Fitting a nanobody to a schistosome fatty-acid binding protein

How does a protein grip a surface where hydrophobic side chains lie among charged ones and exposed backbone? Covering the hydrophobic groups pays, but every polar group stripped of water needs a new partner. That was the problem posed by a site of strands, loops and a little helix on a lipocalin/cytosolic fatty-acid binding domain-containing protein from Schistosomatidae.

The target sequence, possibly one domain of that protein, was: MAELVGTWKFVESSNMDELFSELGAPKDVFHASLEYKPTLVISLGDNELHMKMITNTIETEQSYELGKEVEELTLDGRIVLAYVTVESDKKLVHIQRHGFSKTVITREVYDDILITTIKNQNQTATIKYQRV

The starting nanobody was: EVQLVESGGGLVQPGRSLTLSCAASGFTVSTSIMGWYRQAPGKQRELVAAIGSGMRAYADSVKGRFTISRDNAKNSIYLQMNSLRPEDTALYYCAKADREYGGLENASFYDYWGQGTQVTVSS

The predicted pose of the binder on its target:
Amino acid sequence: MAELVGTWKFVESSNMDELFSELGAPKDVFHASLEYKPTLVISLGDNELHMKMITNTIETEQSYELGKEVEELTLDGRIVLAYVTVESDKKLVHIQRHGFSKTVITREVYDDILITTIKNQNQTATIKYQRV
Amino acid sequence: EVQLVESGGGLVQPGRSLTLSCAASGFTVSTSIMGWYRQAPGKQRELVAAIGSGMRAYADSVKGRFTISRDNAKNSIYLQMNSLRPEDTALYYCAKADREYGGLENASFYDYWGQGTQVTVSS
Repeated sequence: MAELVGTWKFVESSNMDELFSELGAPKDVFHASLEYKPTLVISLGDNELHMKMITNTIETEQSYELGKEVEELTLDGRIVLAYVTVESDKKLVHIQRHGFSKTVITREVYDDILITTIKNQNQTATIKYQRV
Repeated sequence: EVQLVESGGGLVQPGRSLTLSCAASGFTVSTSIMGWYRQAPGKQRELVAAIGSGMRAYADSVKGRFTISRDNAKNSIYLQMNSLRPEDTALYYCAKADREYGGLENASFYDYWGQGTQVTVSS
């Protein structure tokens, strides 16, 4: 997990609008390619992961007790049940469940690059961040 | 019956602090998504801060100056406003969401609203 800690600046993403459409985001309410370009701040507490997401309009903070299901409010306004596990110093898995839907988020560090992969049903999106 | 009652507004000088309170009844704040919105004259209502289970969100214009918090024993939420500026002058509303979708910054995400408390920042 130590390699994951830090401030990560948005670089680029792919397939985000298709992912959010599959997740049920109405196009007239939320446009991921315009709004979901966060700076990500990851820190570690006592068996907790703390994530801050900063956009040009809003800053959110969320805490996750590792290995335990917690309620999460997503930036696009969904209420999900989140489960976060640390796989290594460079990798975490963040599972979100909403009804019968399951979204798997993988965050993996390659030197100063963080790759976030978000997979739901038929759509996979990726977000690339650079360590600040 | 859901009710939200804001208090703590007033006239203050720039650079000073205020604490807004929202007393809730008819539901439990600890398991709810709640927020503070504000509306300045001639402007649309905008998000100030939101709080949920393990989550807090702040508008960029107030981050570092405002803090949202919750007291479960009093079934209330609070907005601590520090380093107040004239542009913070607005009617401040407490709001509660019941729906699972709509975006935190979208006022239609919130289904219940208080009457508001006026904050005026002026020398």

Numbering ran sequentially along each chain, without an antibody scheme. Every structure and every effect on binding came from calculation, and none from experiment.

At the outset, the binder's CDR2 paired its backbone with the target strand carrying Glu59 and Glu61, while CDR3 reached the loops around target Pro26 and Thr57. Each step mutated the incumbent, the best design so far, and was judged against it.

The first step, Met55Gly in CDR2, was predicted to stabilize the complex greatly. The methionine had rested against target Leu73, whereas glycine only grazed that residue, Glu61 and Gln62. Binder Gly54 lost a backbone hydrogen bond, but binder Ser53 and Glu105 gained hydrogen bonds to target Glu71 and Tyr36, and binder Phe109 met target Gly77. Removing bulk probably let the surfaces settle together. This design became the incumbent.

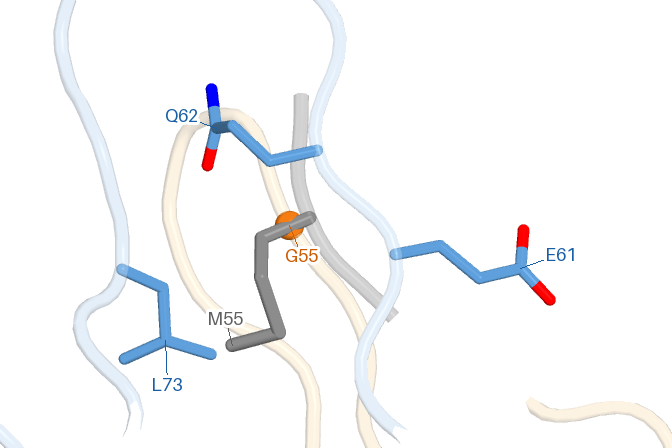
Met55Gly with target Glu61, Gln62 and Leu73, showing the old side chain in gray, the new in orange and target residues in blue. These views use one predicted model apiece and draw its polar contacts as dashes; the description keeps to bonds found in a majority of the models.

Glu100Leu, in CDR3, gave a much poorer predicted binder. Both side chains lay against target His98, and the only loss was elsewhere, in the bond from binder Glu105 to target Tyr36. The contacts explained little, though a carboxylate may suit the neighborhood of target His98 and Arg78 better than a hydrocarbon does.

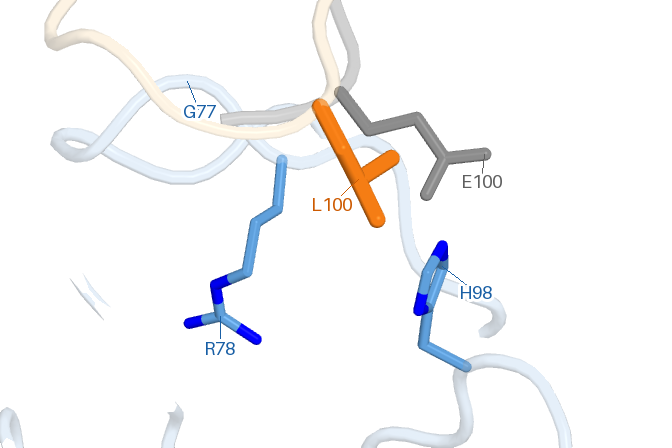
Glu100Leu with target Gly77, Arg78 and His98.

The charge reversal Glu105Arg, also in CDR3, was predicted to be deleterious. Arginine kept the contact with target Ile58 and formed a salt bridge with target Glu35, but gave up hydrogen bonds to target Tyr36 and Thr57. Binder Phe109 also left target Gly77. The new ion pair apparently did not repay those losses.

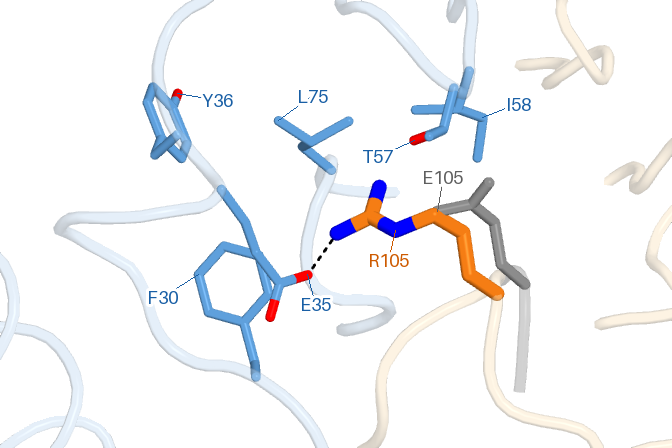
Glu105Arg with target Glu35, Tyr36, Thr57 and Ile58.

With Ala57Val in CDR2, the nanobody was expected to be a far weaker binder. Alanine had touched target Thr60, and valine reached target Ile58 as well, while binder Glu105 lost its bond to target Tyr36. This position sat between two residues that paired with the target backbone, where a branched side chain may have been hard to accommodate.

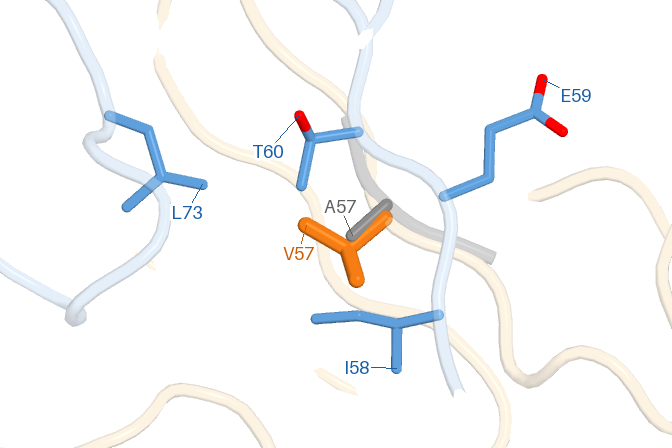
Ala57Val with target Ile58, Glu59, Thr60 and Leu73.

The next step combined Arg56Thr in CDR2 with Tyr101Phe and Glu105Asp in CDR3, and produced a better predicted binder. Threonine preserved the backbone bond to target Glu61. Aspartate held on to target Thr57 and Ile58 but not Tyr36, and binder Asp60 stopped leaning on target Thr57.

The largest change in contacts was at binder position 101. Tyrosine had covered target Ala25, Pro26 and Arg78; phenylalanine added target Phe20, Leu23, Gly24 and Asp76, with a backbone bond to the last. Without its hydroxyl, the ring plausibly fitted this largely nonpolar patch better, although no single mutation could be credited. All three were carried forward.

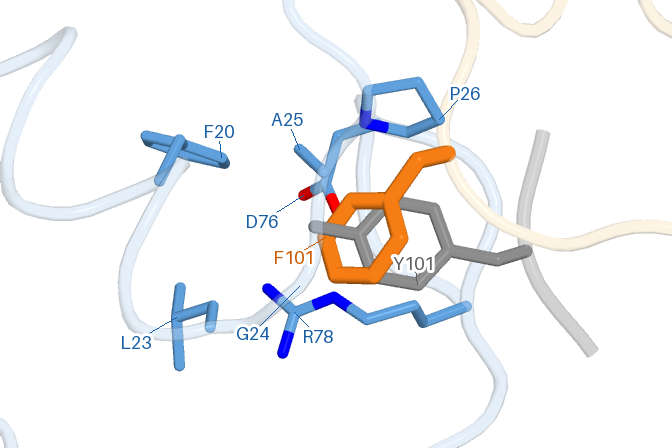
Tyr101Phe with target Phe20, Leu23, Gly24, Ala25, Pro26, Asp76 and Arg78.

Gly54Ser, in CDR2, was predicted to destabilize the complex. Glycine had only skimmed the target, while serine made hydrogen bonds to target Gln62 and the backbone of target Glu71. Such bonds replace ones to water and can yield little net gain, and the loop may have needed glycine's conformational freedom.

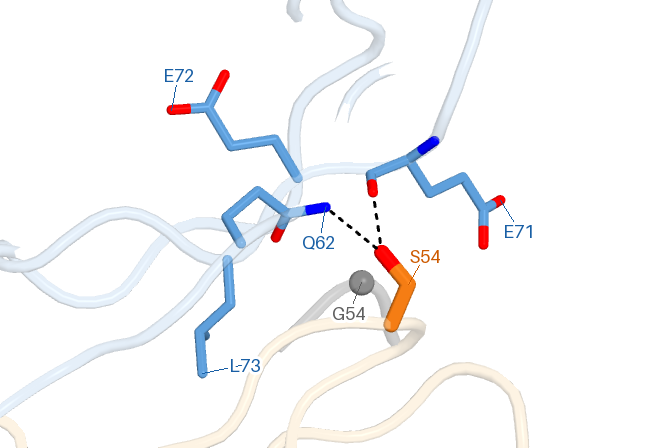
Gly54Ser with target Gln62, Glu71, Glu72 and Leu73.

Ile51Val, at the beginning of CDR2, was predicted to be neutral. Either residue made only glancing contact with target Leu73, so removing one carbon changed little at the interface. The incumbent kept its isoleucine.

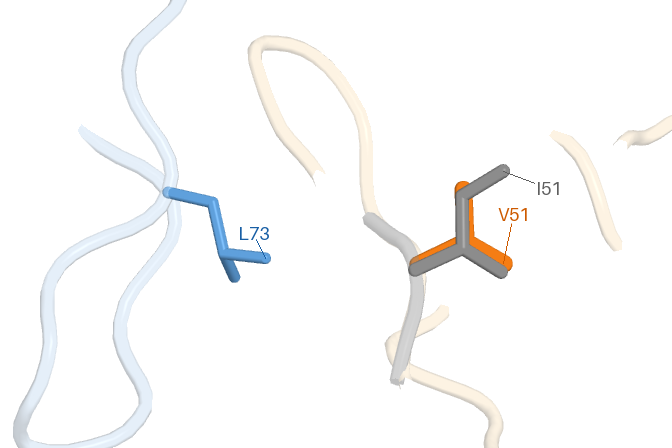
Ile51Val with target Leu73.

Ser53Gly in CDR2, together with the reversions Gly55Met and Phe101Tyr, made a much poorer predicted binder. Gly53 exchanged serine's contacts with target Glu71 and Ile79 for a backbone bond to target Glu72, and Met55 pressed against target Thr60 and Leu73. Tyr101 hydrogen-bonded to the backbone of target Leu23 but lost its packing against target Phe20, Leu23 and Asp76. Binder Ile33 also parted from target Arg78. The first step made methionine a suspect, but the three effects could not be separated here.

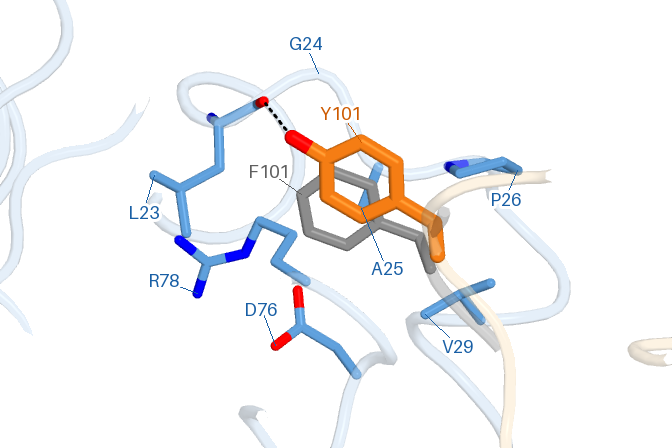
Phe101Tyr with target Leu23, Gly24, Ala25, Pro26, Asp76 and Arg78.

The Gly54Arg variant was expected to be a weaker binder. For all its length, arginine merely brushed target Gln62, Ser63, Val70 and Glu71, forming no salt bridge, and binder Ser53 lost contact with target Ile79. Two very different replacements had now fared worse, suggesting that glycine itself mattered at this position.

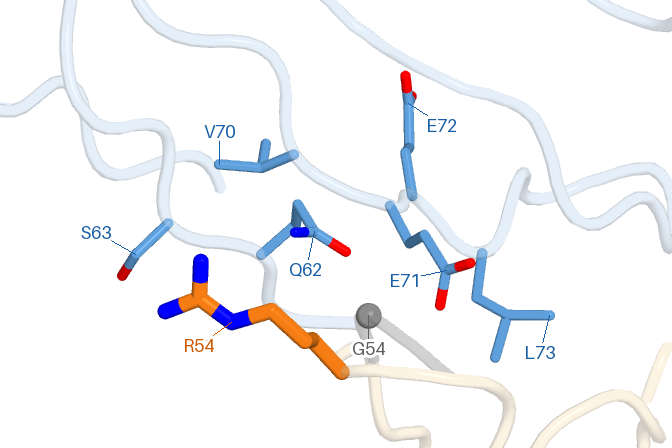
Gly54Arg with target Gln62, Ser63, Val70 and Glu71.

In CDR1, Thr31Met left the predicted stability of the complex about the same. Threonine had scarcely reached target Ile79, and methionine found no lasting partner, as might happen at the rim of an interface. The mutation was not kept.

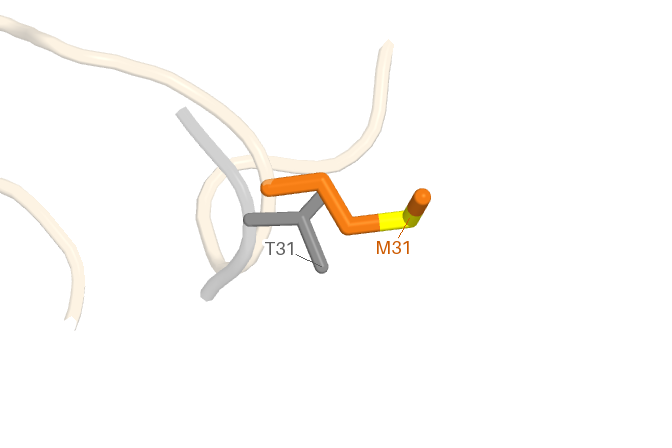
Thr31Met, with no target residue near enough to be drawn.

Ser53Gly, now on its own, was predicted to be strongly beneficial. Serine's hydrogen bond to target Glu71 disappeared, and its packing against target Glu71 and Ile79 dwindled to a light touch. Binder Phe101 also lost its backbone bond to target Asp76. In return, the backbone of binder Gly54 bonded to that of target Glu71, and the backbone of binder Gly55 to target Gln62. Three consecutive glycines seemed to let the main chain itself fit against the target. This became the incumbent.

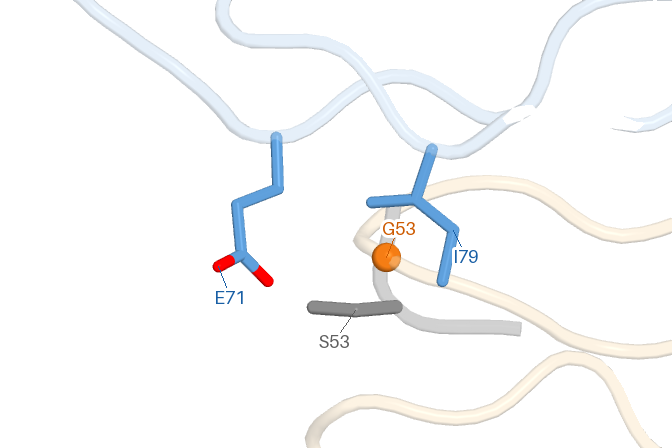
Ser53Gly with target Glu71 and Ile79.

Glu100Asp gave neither a better nor a poorer predicted binder, and glutamate stayed. Both acids lay against target Arg78 and hydrogen-bonded to target His98, with aspartate also packing against the histidine. Set beside the leucine result, this suggested that acidic or polar character mattered more than length.

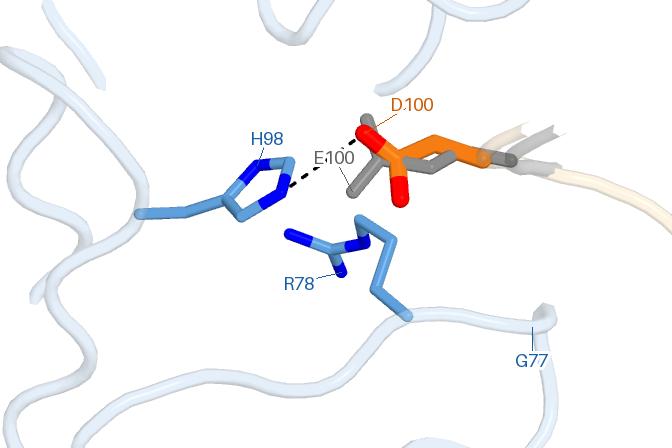
Glu100Asp with target Gly77, Arg78 and His98.

Gly55Met alone was predicted to destabilize the complex severely. Methionine gained contacts with target Thr60, Gln62 and Leu73, and binder Gly53 found the backbone of target Glu72. However, both recently acquired backbone bonds, to target Gln62 and Glu71, were lost, and binder Ile33 withdrew from target Gly77 and Arg78. The side chain appeared to act as a wedge, making its own contacts at its neighbors' expense.

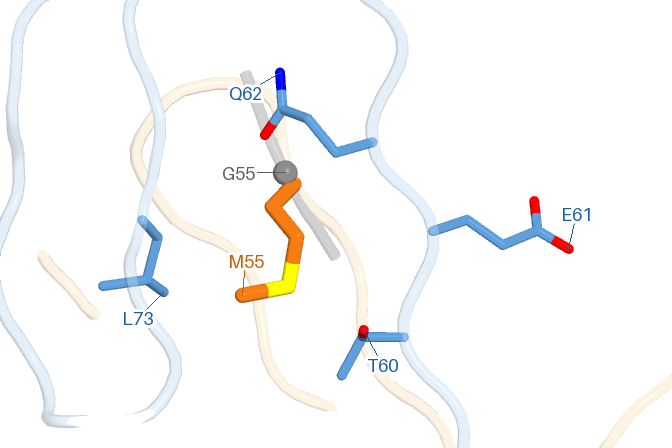
Gly55Met with target Thr60, Glu61, Gln62 and Leu73.

A poorer predicted binder came from Asp105Trp in CDR3. The indole spread over target Glu35, Ile58 and Leu75, binder Leu47 reached target Ile58, and CDR3 gained two backbone bonds to target Asp76. Yet target Thr57 lost its hydrogen bonds to both the aspartate and the backbone of binder Asp60. As with arginine here, a larger residue apparently could not make up for releasing that threonine.

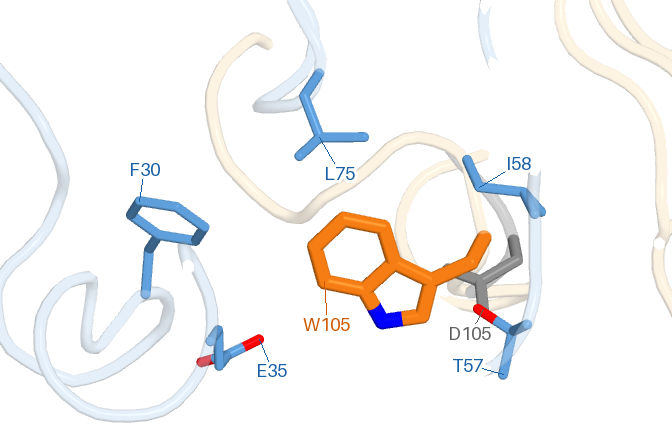
Asp105Trp with target Phe30, Glu35, Thr57, Ile58 and Leu75.

Together, Gly54Ser, Gly55Met and Glu100Asp were predicted to be highly deleterious. Serine bonded to target Gln62 and Glu71, and methionine lay across target Thr60, Glu61, Gln62 and Leu73, in place of the bonds made by the two glycine backbones. Asp100 preserved glutamate's contacts, while target Ile58 passed from binder Asp105 to binder Leu104. The single mutations pointed to the two CDR2 changes as the likely cause.

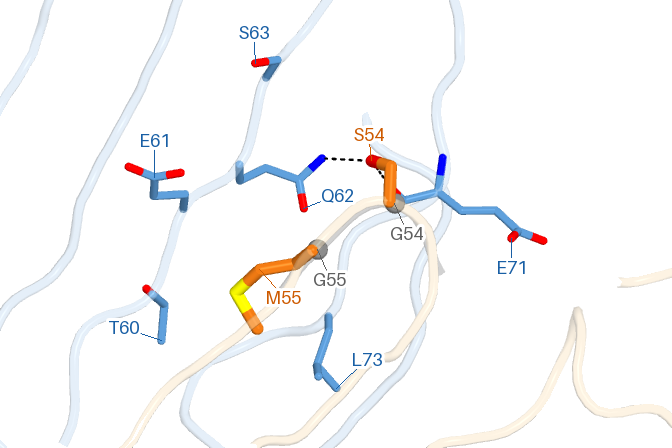
Gly55Met and Gly54Ser with target Thr60, Glu61, Gln62, Glu71 and Leu73.

With Leu104Asp in CDR3, the design was expected to be a much weaker binder. Leucine had nestled against target Leu73, but the variant could not be placed reliably on the target, so its contacts were unknown. The cost of burying a charge against a hydrophobic surface was a plausible explanation.

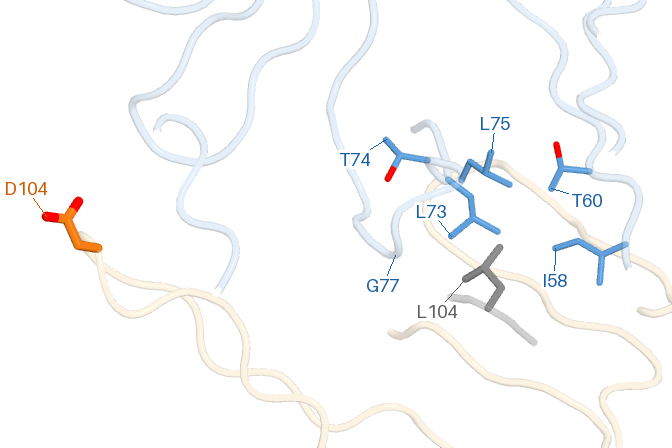
Leu104Asp laid onto the earlier design's pose, with target Ile58, Thr60, Leu73 and Leu75.

Gly53Asn, in CDR2, was predicted to destabilize the complex. Asparagine restored serine-like contacts with target Glu71 and Ile79 and added a backbone bond to target Leu73, while binder Phe101 regained its bond to target Asp76. But binder Gly54 switched from target Glu71 to Gln62, and binder Gly55 lost its hydrogen bond. Like serine, asparagine seemed to prevent the backbone arrangement that glycine allowed.

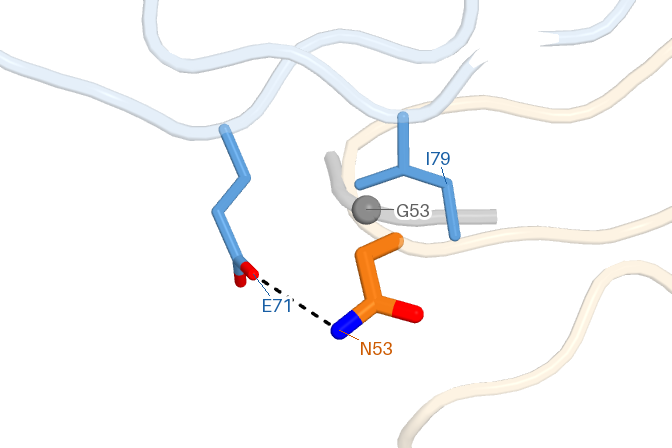
Gly53Asn with target Glu71 and Ile79.

The best design overall therefore carried Ser53Gly, Met55Gly, Arg56Thr, Tyr101Phe and Glu105Asp. It was a far better predicted binder than the starting nanobody, and its interface was modelled with confidence.

Its sequence was: EVQLVESGGGLVQPGRSLTLSCAASGFTVSTSIMGWYRQAPGKQRELVAAIGGGGTAYADSVKGRFTISRDNAKNSIYLQMNSLRPEDTALYYCAKADREFGGLDNASFYDYWGQGTQVTVSS

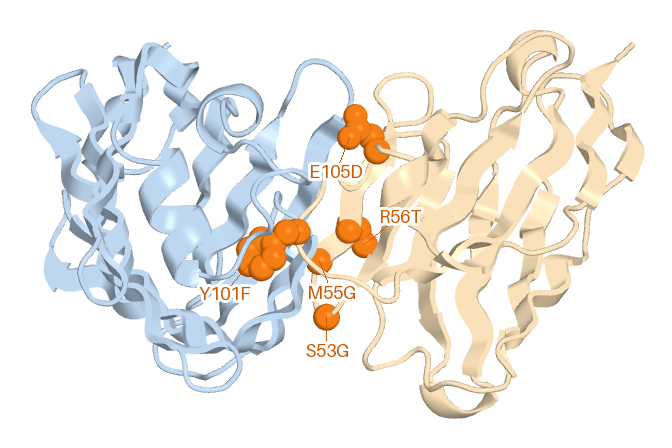
The whole final complex, with the target in pale blue, the binder in pale orange and side chains that differ from the start as orange spheres.

What, then, did this target want? Above all, the predictions favored a slim CDR2 that bound through its backbone: glycines at binder positions 53 to 55, alanine at 57, and main-chain bonds from binder Thr56, Tyr58 and framework Asp60 to target Glu61, Glu59 and Thr57. Binder Lys63 added a salt bridge to target Glu59, and binder Ile33 covered target Leu73 and Ile79, though neither was varied.

In CDR3, the predictions favored an acid of either length at 100 beside target His98, and hydrophobic leucine at 104 against target Leu73. They also favored phenylalanine at 101 against target Phe20 and Leu23, and aspartate at 105 bonded to target Thr57, although these two were introduced only as part of a group. They argued against side chains on the three glycines, especially methionine at 55, and against valine at 57, leucine at 100, an acid at 104 and bulky residues at 105, even where these offered new contacts.